Student: The target is a cysteine-rich CPCC domain-containing protein from Moraxellaceae: MHNNMLHTCRICGYFDETIFPWGDDGKTPTFEICPCCNVEFGYEDIQISSIVKYREKWMNSEKFNSSEKYLKQLDNISSQYFM

The starting nanobody, numbered sequentially like the target, is: EVQLVESGGGLVQPGGSLRLSCAASGFRFRLFYMSWVRQAPGKGLEWIGRIKLGGSTDYNPSLKSLVTISRDNSKNTLYLQMNSLRAEDTATYYCARLRRVNTTDPEELLLYLDYWGQGTTVTVSS

Structure prediction before any mutation:
Amino acid sequence: MHNNMLHTCRICGYFDETIFPWGDDGKTPTFEICPCCNVEFGYEDIQISSIVKYREKWMNSEKFNSSEKYLKQLDNISSQYFM
Amino acid sequence: EVQLVESGGGLVQPGGSLRLSCAASGFRFRLFYMSWVRQAPGKGLEWIGRIKLGGSTDYNPSLKSLVTISRDNSKNTLYLQMNSLRAEDTATYYCARLRRVNTTDPEELLLYLDYWGQGTTVTVSS
């Protein structure tokens, strides 16, 4: 699967082949809810400043801090969305 | 301010092993990729490898059999384990913070290192 970015949440790095946060072109939000960090695709995951703010909220959550897998999952995020 | 301080360098015999440490402060260590770089006397910089947030690593293919990079996020410390050392491994070894980037090309990765330690010198000699 060459284009894992199409299936990856910009906030938390959650990956599942059945989700398309920003469509099959990477530009068209689906308005679905990330099952991991609960962000709605197409709102707070558009601008870098909003992405960073939401990710800080995610990283401070009890869920994020409950397992090392969520820190590891951040490695899935494209460099353009990780500031 | 960002600080990276290497330690553990010294004189080692050929065939020996050495573990270098890098103490990090002034930033959220666990949220950054980290790298080791070395520079042999009279030579250019050589990227050794990087370690990602979850602990996965990428290595310069030319050094892959010699080195292991690890990190301990609870101690804000990066490690470089070197084994089967040869005289050609004599160099100053630098800890560096790596900006997030998708490439694995060793020469390109050198351009993404934004903060460096002072280096620790390893001499491999009988």
């Amino acid at each position: 699967m060459h284009n894992n970015m199409l299936h990856t949440c910009r906030i938390c790095g959650y990956f599942d082949e059945t989700i398309f946060p920003w469509g099959d072109d990477g530009k068209t939000p689906t308005f679905e809810i990330c099952p991991c960090c609960n962000v709605e695709f197409g709102y707070e995951d558009i601008q870098i400043s909003s992405i960073v703010k939401y990710r800080e909220k995610w990283m401070n959550s009890e869920k994020f801090n409950s397992s090392e897998k969520y820190l590891k999952q951040l490695d899935n995020i494209s460099s353009q969305y990780f500031m | 301010e960002v600080q990276l301080v290497e330690s553990g360098g010294g004189l080692v015999q050929p065939g020996g092993s050495l573990r270098l440490s890098c103490a990090a402060s002034g930033f959220r260590f666990r949220l950054f990729y980290m790298s080791w770089v070395r520079q042999a006397p009279g030579k250019g910089l050589e990227w050794i490898g990087r370690i990602k947030l979850g602990g996965s690593t990428d290595y310069n293919p030319s050094l892959k059999s010699l080195v292991t990079i690890s990190r301990d996020n609870s101690k804000n410390t990066l490690y470089l384990q070197m084994n089967s050392l040869r005289a050609e491994d004599t160099a100053t070894y630098y800890c560096a913070r790596l900006r997030r980037v998708n490439t694995t090309d060793p020469e390109e990765l050198l351009l993404y290192l934004d903060y460096w330690g002072q280096g620790t010198t390893v001499t491999v000699s009988s």

Tutor: Every structure and binding effect here is a computer prediction, not a measurement.

Student: What happens with Leu53Phe in the binder's CDR2?

Tutor: It is predicted to be very damaging. Leu53 rests against target Leu71, Leu74 and Asp75, and its backbone hydrogen-bonds to Asp75. The mutant cannot be placed reliably, so it is only an inference that the bulkier ring fits this patch poorly.

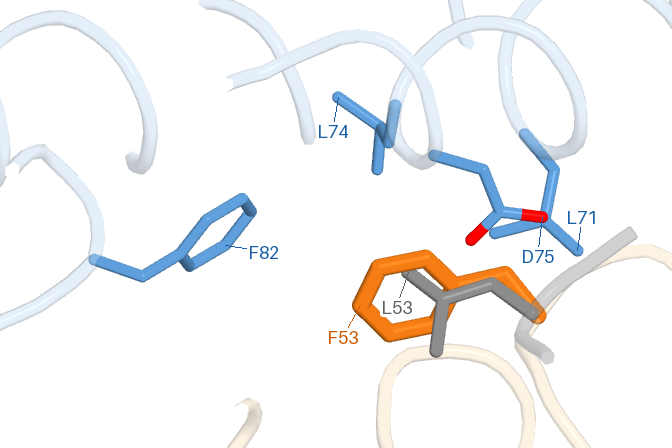
Leu53Phe near target Leu71, Leu74, Asp75 and Phe82, with the old side chain gray, the new orange and target residues blue. The close-ups each come from a single predicted structure, whose polar contacts are dashed; some don't hold up in repeat predictions, and the text doesn't count them.

Student: And Leu31Met/Leu53Phe/Arg100His?

Tutor: That comes out behind in the prediction. Met31 keeps leucine's contact with target Met59. Phe53 reaches target Phe82, but both CDR2 backbone bonds to Asp75 disappear. In CDR3, Arg100 hydrogen-bonds to the target backbone at Leu74, Asp75 and Ile77, whereas the shorter histidine bonds only to Ile77. Either loss could matter.

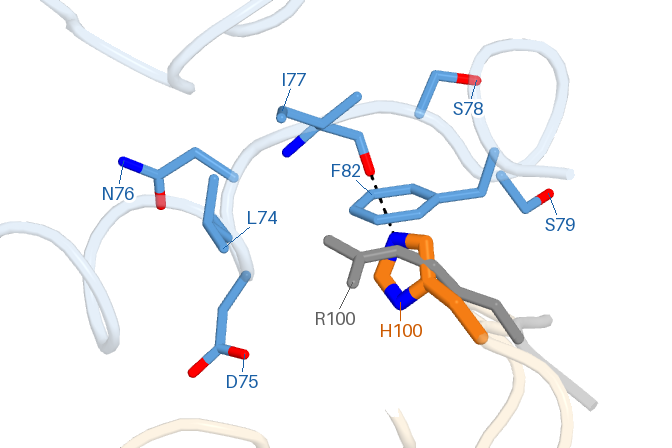
Arg100His beside target residues Leu74 through Ser79 and Phe82.

Student: What about Arg30Tyr/Val101Thr?

Tutor: The pair is computed to be favorable and becomes the working design. In CDR1, Arg30 only grazes the target, while tyrosine lies against its Phe64, Ser66 and Leu71. Binder residue 101 just brushes target Ser79 either way. The ring's packing may explain the gain, but neither replacement is tested alone.

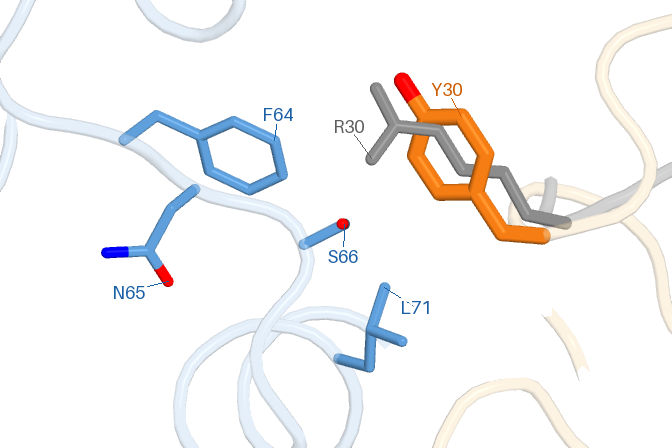
Arg30Tyr with target Phe64, Asn65, Ser66 and Leu71.

Student: How does Asn102Asp in CDR3 fare?

Tutor: It is expected to enhance affinity and joins the working design. Asparagine hardly meets target Ser78 and Ser79, whereas aspartate hydrogen-bonds to both side chains and to the Ser79 backbone. A carboxylate is a strong acceptor, which probably suits this loop's hydroxyl and amide donors. Elsewhere, binder Leu53 gains contact with target Phe82, and Arg100 stops packing against Asp75.

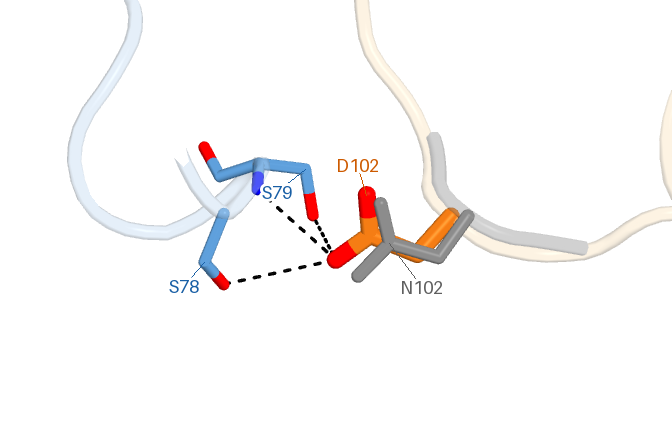
Asn102Asp beside target Ser78 and Ser79.

Student: What does Tyr30Arg/Gly54Ser do?

Tutor: It is predicted to be tolerated, with no real change, so the working design stays. Arg30 trades the ring's packing for a hydrogen bond to target Asn65. Ser54 keeps glycine's backbone bond to target Asp75, adds another through its hydroxyl and touches Lys72. Gains and losses may simply cancel.

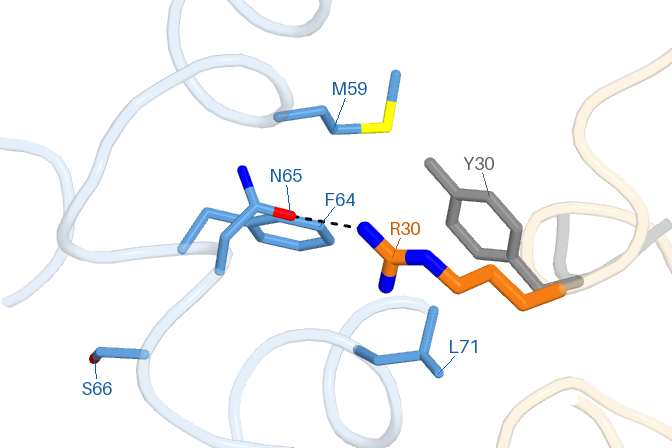
Tyr30Arg among target Met59, Phe64, Asn65, Ser66 and Leu71.

Student: And Leu53Asp?

Tutor: This is computed to be strongly unfavorable, and no dependable bound arrangement emerges. Aspartate would bring a negative charge against the target's nonpolar Leu71, Leu74 and Phe82, close to the acidic Asp75. Charge burial and repulsion are both plausible costs.

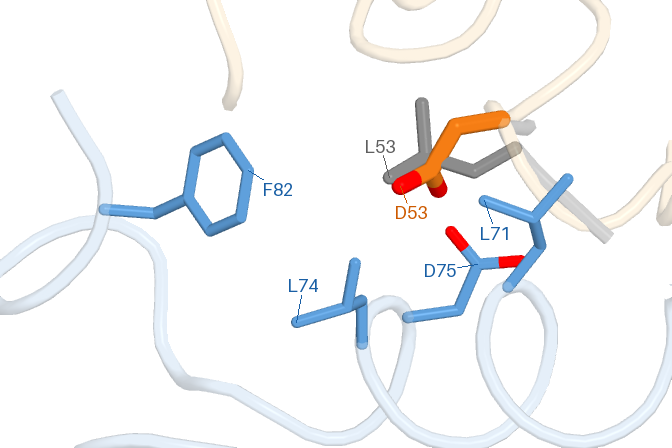
Leu53Asp laid onto the earlier design's pose, with target Leu71, Leu74, Asp75 and Phe82.

Student: What about Arg28Tyr in CDR1?

Tutor: It is expected to reduce affinity. Arg28 forms a salt bridge with target Glu56, while neutral tyrosine finds no lasting partner. Binder Tyr30, Leu31 and Leu53 also lose contact with target Leu71, Met59 and Phe82, respectively, suggesting that the charge pair helps seat the loops.

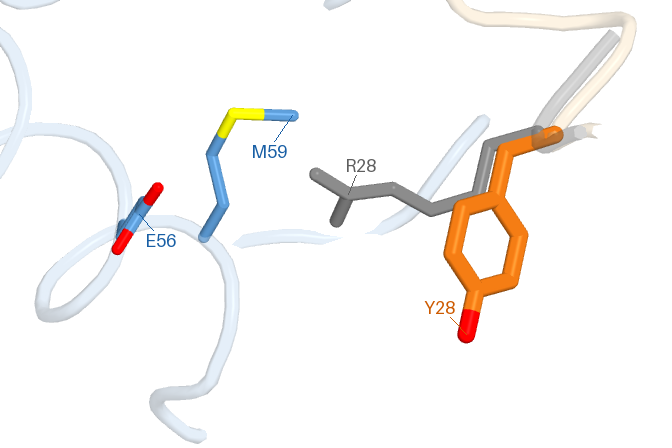
Arg28Tyr with target Glu56 and Met59.

Student: How does Lys52His/Arg100Trp compare?

Tutor: It comes out far behind in the prediction, with no trustworthy placement. In the working design, Lys52 leans on target Asp75 and Arg100 bonds to three target backbone positions. Tryptophan has only one side-chain donor and probably cannot rebuild that network, though losing lysine's charge near Asp75 may also count.

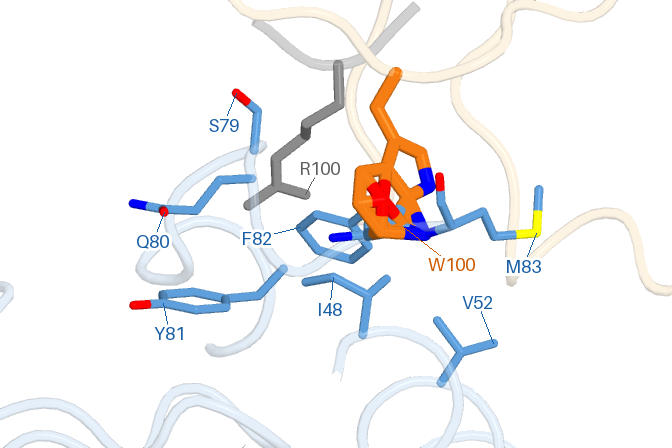
Arg100Trp with target Ile48, Val52 and Ser79 through Met83.

Student: And Gly54Ser/Arg100Asn?

Tutor: That is expected to reduce affinity sharply. Ser54 makes the same contacts as in the earlier tolerated mutant, so suspicion falls on Asn100. It still touches target Ser79 and Phe82 but makes none of arginine's bonds to the target backbone, presumably because it is too short.

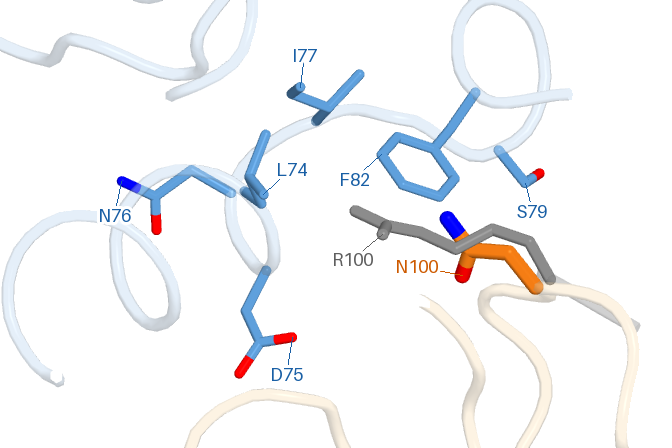
Arg100Asn beside target Leu74 through Ile77, Ser79 and Phe82.

Student: What comes of Leu31Ile/Gly54Val?

Tutor: The combination is predicted to be highly damaging. Ile31 preserves the contact with target Met59. Val54 meets target Glu68, Leu71 and Lys72, but Asp75 loses its backbone bonds from binder residues 53 and 54 and its contact with Lys52. The branched side chain may push CDR2 out of position, at a cost that new packing cannot repay.

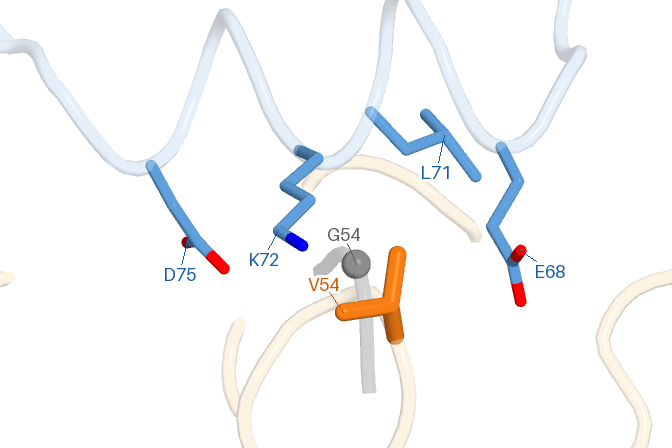
Gly54Val among target Glu68, Leu71, Lys72 and Asp75.

Student: What about Tyr30Arg/Tyr33His/Gly54Ser?

Tutor: It comes out about level in the prediction and is not kept. His33 hydrogen-bonds to target Asp75, which Tyr33 scarcely contacts. Ser54 adds its own bond to Asp75, and Arg30 bonds to target Asn65 while losing tyrosine's contact with Ser66. Binder Arg100, however, loses its bond to the Asp75 backbone and its packing against Ser79, perhaps offsetting the gains.

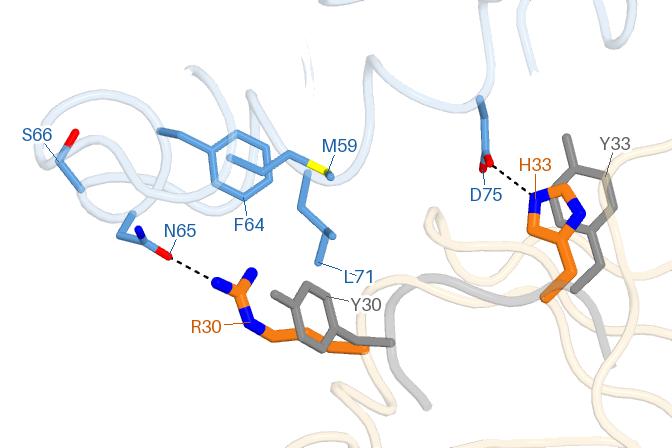
Tyr30Arg and Tyr33His with target Met59, Phe64 through Ser66, Leu71 and Asp75.

Student: And Tyr30Arg/Tyr33His/Leu98Glu?

Tutor: This mutant is predicted to be advantageous, and all three replacements enter the working design. His33 again bonds to target Asp75, Arg30 now only skims the surface, and CDR3 residue 98 has no stable target contact before or after. Binder Asp102 even loses its bond to target Ser78. Carrying Glu98 in place of the Ser54 replacement is all that separates this mutant from the previous one, and the contacts do not clearly explain its advantage.

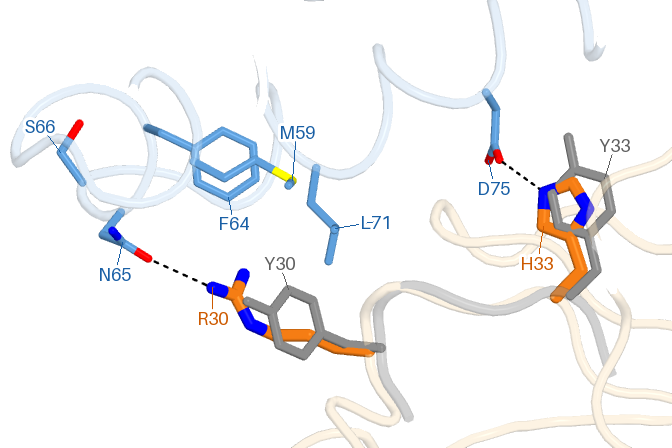
Tyr30Arg and Tyr33His near target Met59, Phe64 through Ser66, Leu71 and Asp75.

Student: How does His33Tyr/Gly54Ala/Asp102Asn fare?

Tutor: It is computed to be very unfavorable. Tyr33 keeps a bond to target Asp75, but Asn102 gives up aspartate's bonds to Ser79. Ala54 touches target Lys72 while both CDR2 backbone bonds to Asp75 vanish, as they do with valine. Two anchoring points seem to suffer together.

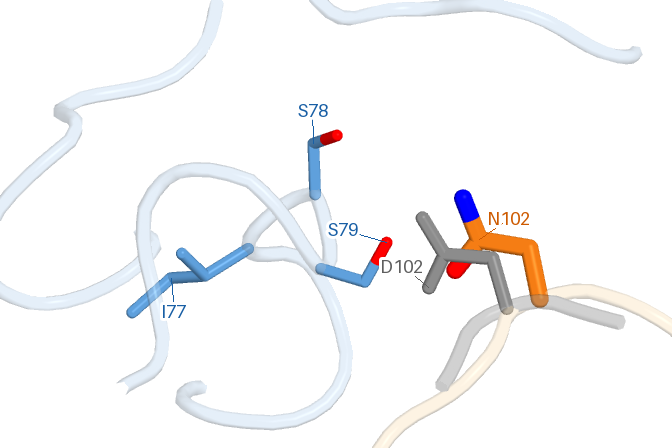
Asp102Asn beside target Ile77, Ser78 and Ser79.

Student: What happens with Arg28His/His33Tyr/Leu53Phe?

Tutor: In the prediction, it comes out far behind. His28 loses the salt bridge to target Glu56, while Tyr33 still bonds to Asp75. Phe53 keeps leucine's contacts and adds target Phe82, yet neighboring Gly54 loses its backbone bond to Asp75. The missing charge pair and a disturbed CDR2 may both contribute.

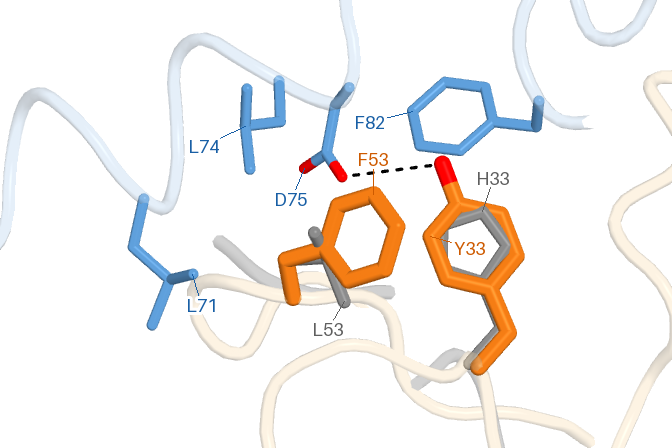
Leu53Phe and His33Tyr with target Leu71, Leu74, Asp75 and Phe82.

Student: And Arg28Lys/Arg100Asn/Asp102Gln?

Tutor: Together they are expected to reduce affinity greatly. The modelled complex is too uncertain for reading new contacts. The original residues hold target Glu56, the backbone around Asp75, and Ser79, so three polar attachments change at once and none can be singled out.

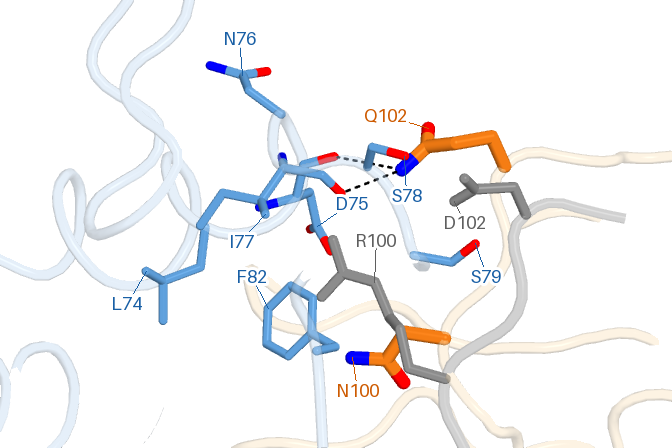
Arg100Asn and Asp102Gln with target Leu74 through Ser79 and Phe82.

Student: What about Thr101Val/Asp102Asn?

Tutor: That is computed to be unfavorable. Binder residue 101 stays at the fringe of target Ser79, while Asn102 loses aspartate's hydrogen bonds and packing there. This agrees with the earlier gain from Asn102Asp alone, although a contribution from position 101 remains possible.

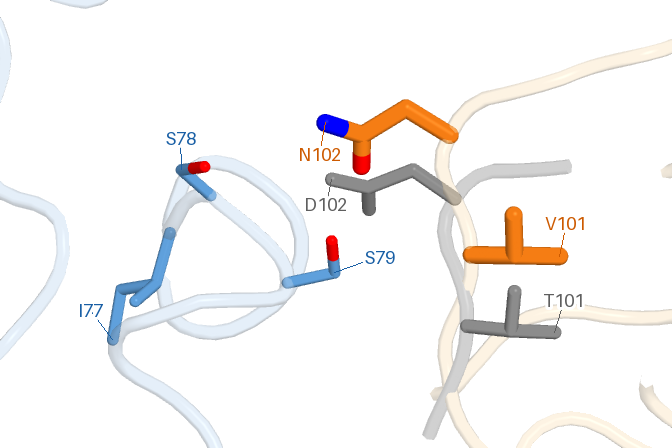
Asp102Asn and Thr101Val beside target Ile77, Ser78 and Ser79.

Student: How does Thr101Pro/Asp102Gln/Leu109Glu do?

Tutor: It is predicted to be severely damaging. Gln102 touches target Ser79 without aspartate's hydrogen bonds, Pro101 remains peripheral, and binder residue 109 has no persistent contact either way. The nanobody shifts, and its His33 and Leu53 lose their bonds to target Asp75. Proline's rigidity or glutamine's length might reshape CDR3, but the cause is unresolved.

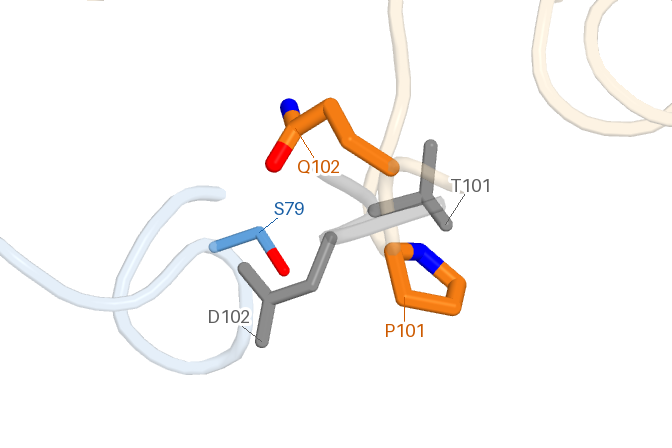
Asp102Gln and Thr101Pro near target Ser79, with the old binder laid onto the new pose.

Student: And Arg28Lys/Arg100Asn/Asp102Asn?

Tutor: This mutant comes out far behind in the prediction. Lys28, though positive, bonds to target Asn60 instead of pairing with Glu56. Asn100 retains only target Phe82, and Asn102 takes over arginine's bonds to the Leu74 and Ile77 backbone. The binder moves, and its His33, Lys52 and Leu53 lose interactions with target Asp75, so the substitute bonds apparently fail to compensate.

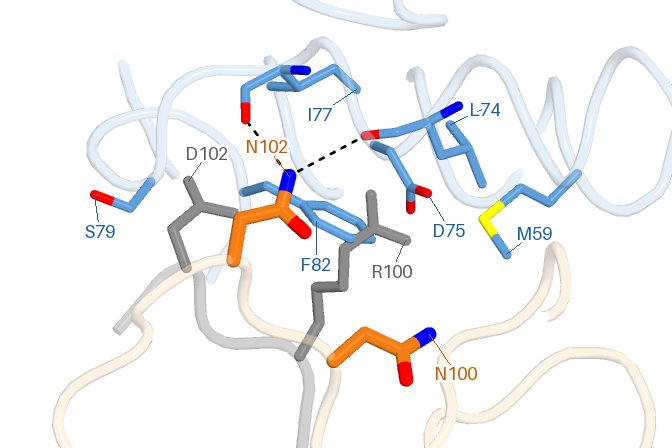
Asp102Asn and Arg100Asn with target Met59, Leu74, Asp75, Ile77, Ser79 and Phe82, the old binder laid onto the new pose.

Student: Which design is best overall?

Tutor: The working design carrying Tyr33His/Leu98Glu/Val101Thr/Asn102Asp, with position 30 back at arginine. It comes out far ahead of the start in the prediction, and its interface is modelled with confidence.

Its sequence is: EVQLVESGGGLVQPGGSLRLSCAASGFRFRLFHMSWVRQAPGKGLEWIGRIKLGGSTDYNPSLKSLVTISRDNSKNTLYLQMNSLRAEDTATYYCARERRTDTTDPEELLLYLDYWGQGTTVTVSS

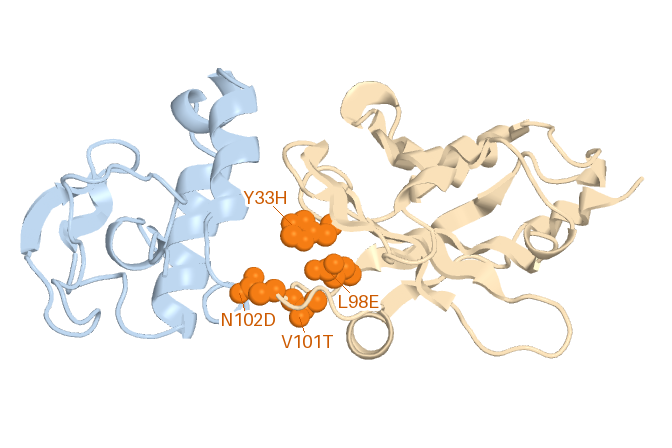
The final complex, with the target pale blue, the binder pale orange and side chains that differ from the start as orange spheres.

Student: What does this target want from a binder?

Tutor: The predictions favor a binder that surrounds target Asp75, with a hydrogen bond from His33, contact from Lys52 and backbone bonds from Leu53 and Gly54. Binder position 53 suits a medium-sized nonpolar side chain against target Leu71 and Leu74. Position 54 suits glycine, with serine tolerated in some combinations.

In CDR3, they favor a long side chain with several donors, Arg100, for the target backbone, and a short acceptor, Asp102, for target Ser79. In CDR1, Arg28 pairs with target Glu56 and nonpolar Leu31 covers Met59. Position 30 accepts arginine or tyrosine, while Glu98 and Thr101 are kept without a clear interface role.

They argue against aspartate or phenylalanine at binder position 53 and against giving up Arg28 or Asp102. From combined replacements only, they also disfavor alanine or valine at 54 and replacing Arg100. Extra packing is not expected to help when it costs the CDR2 backbone bonds to target Asp75.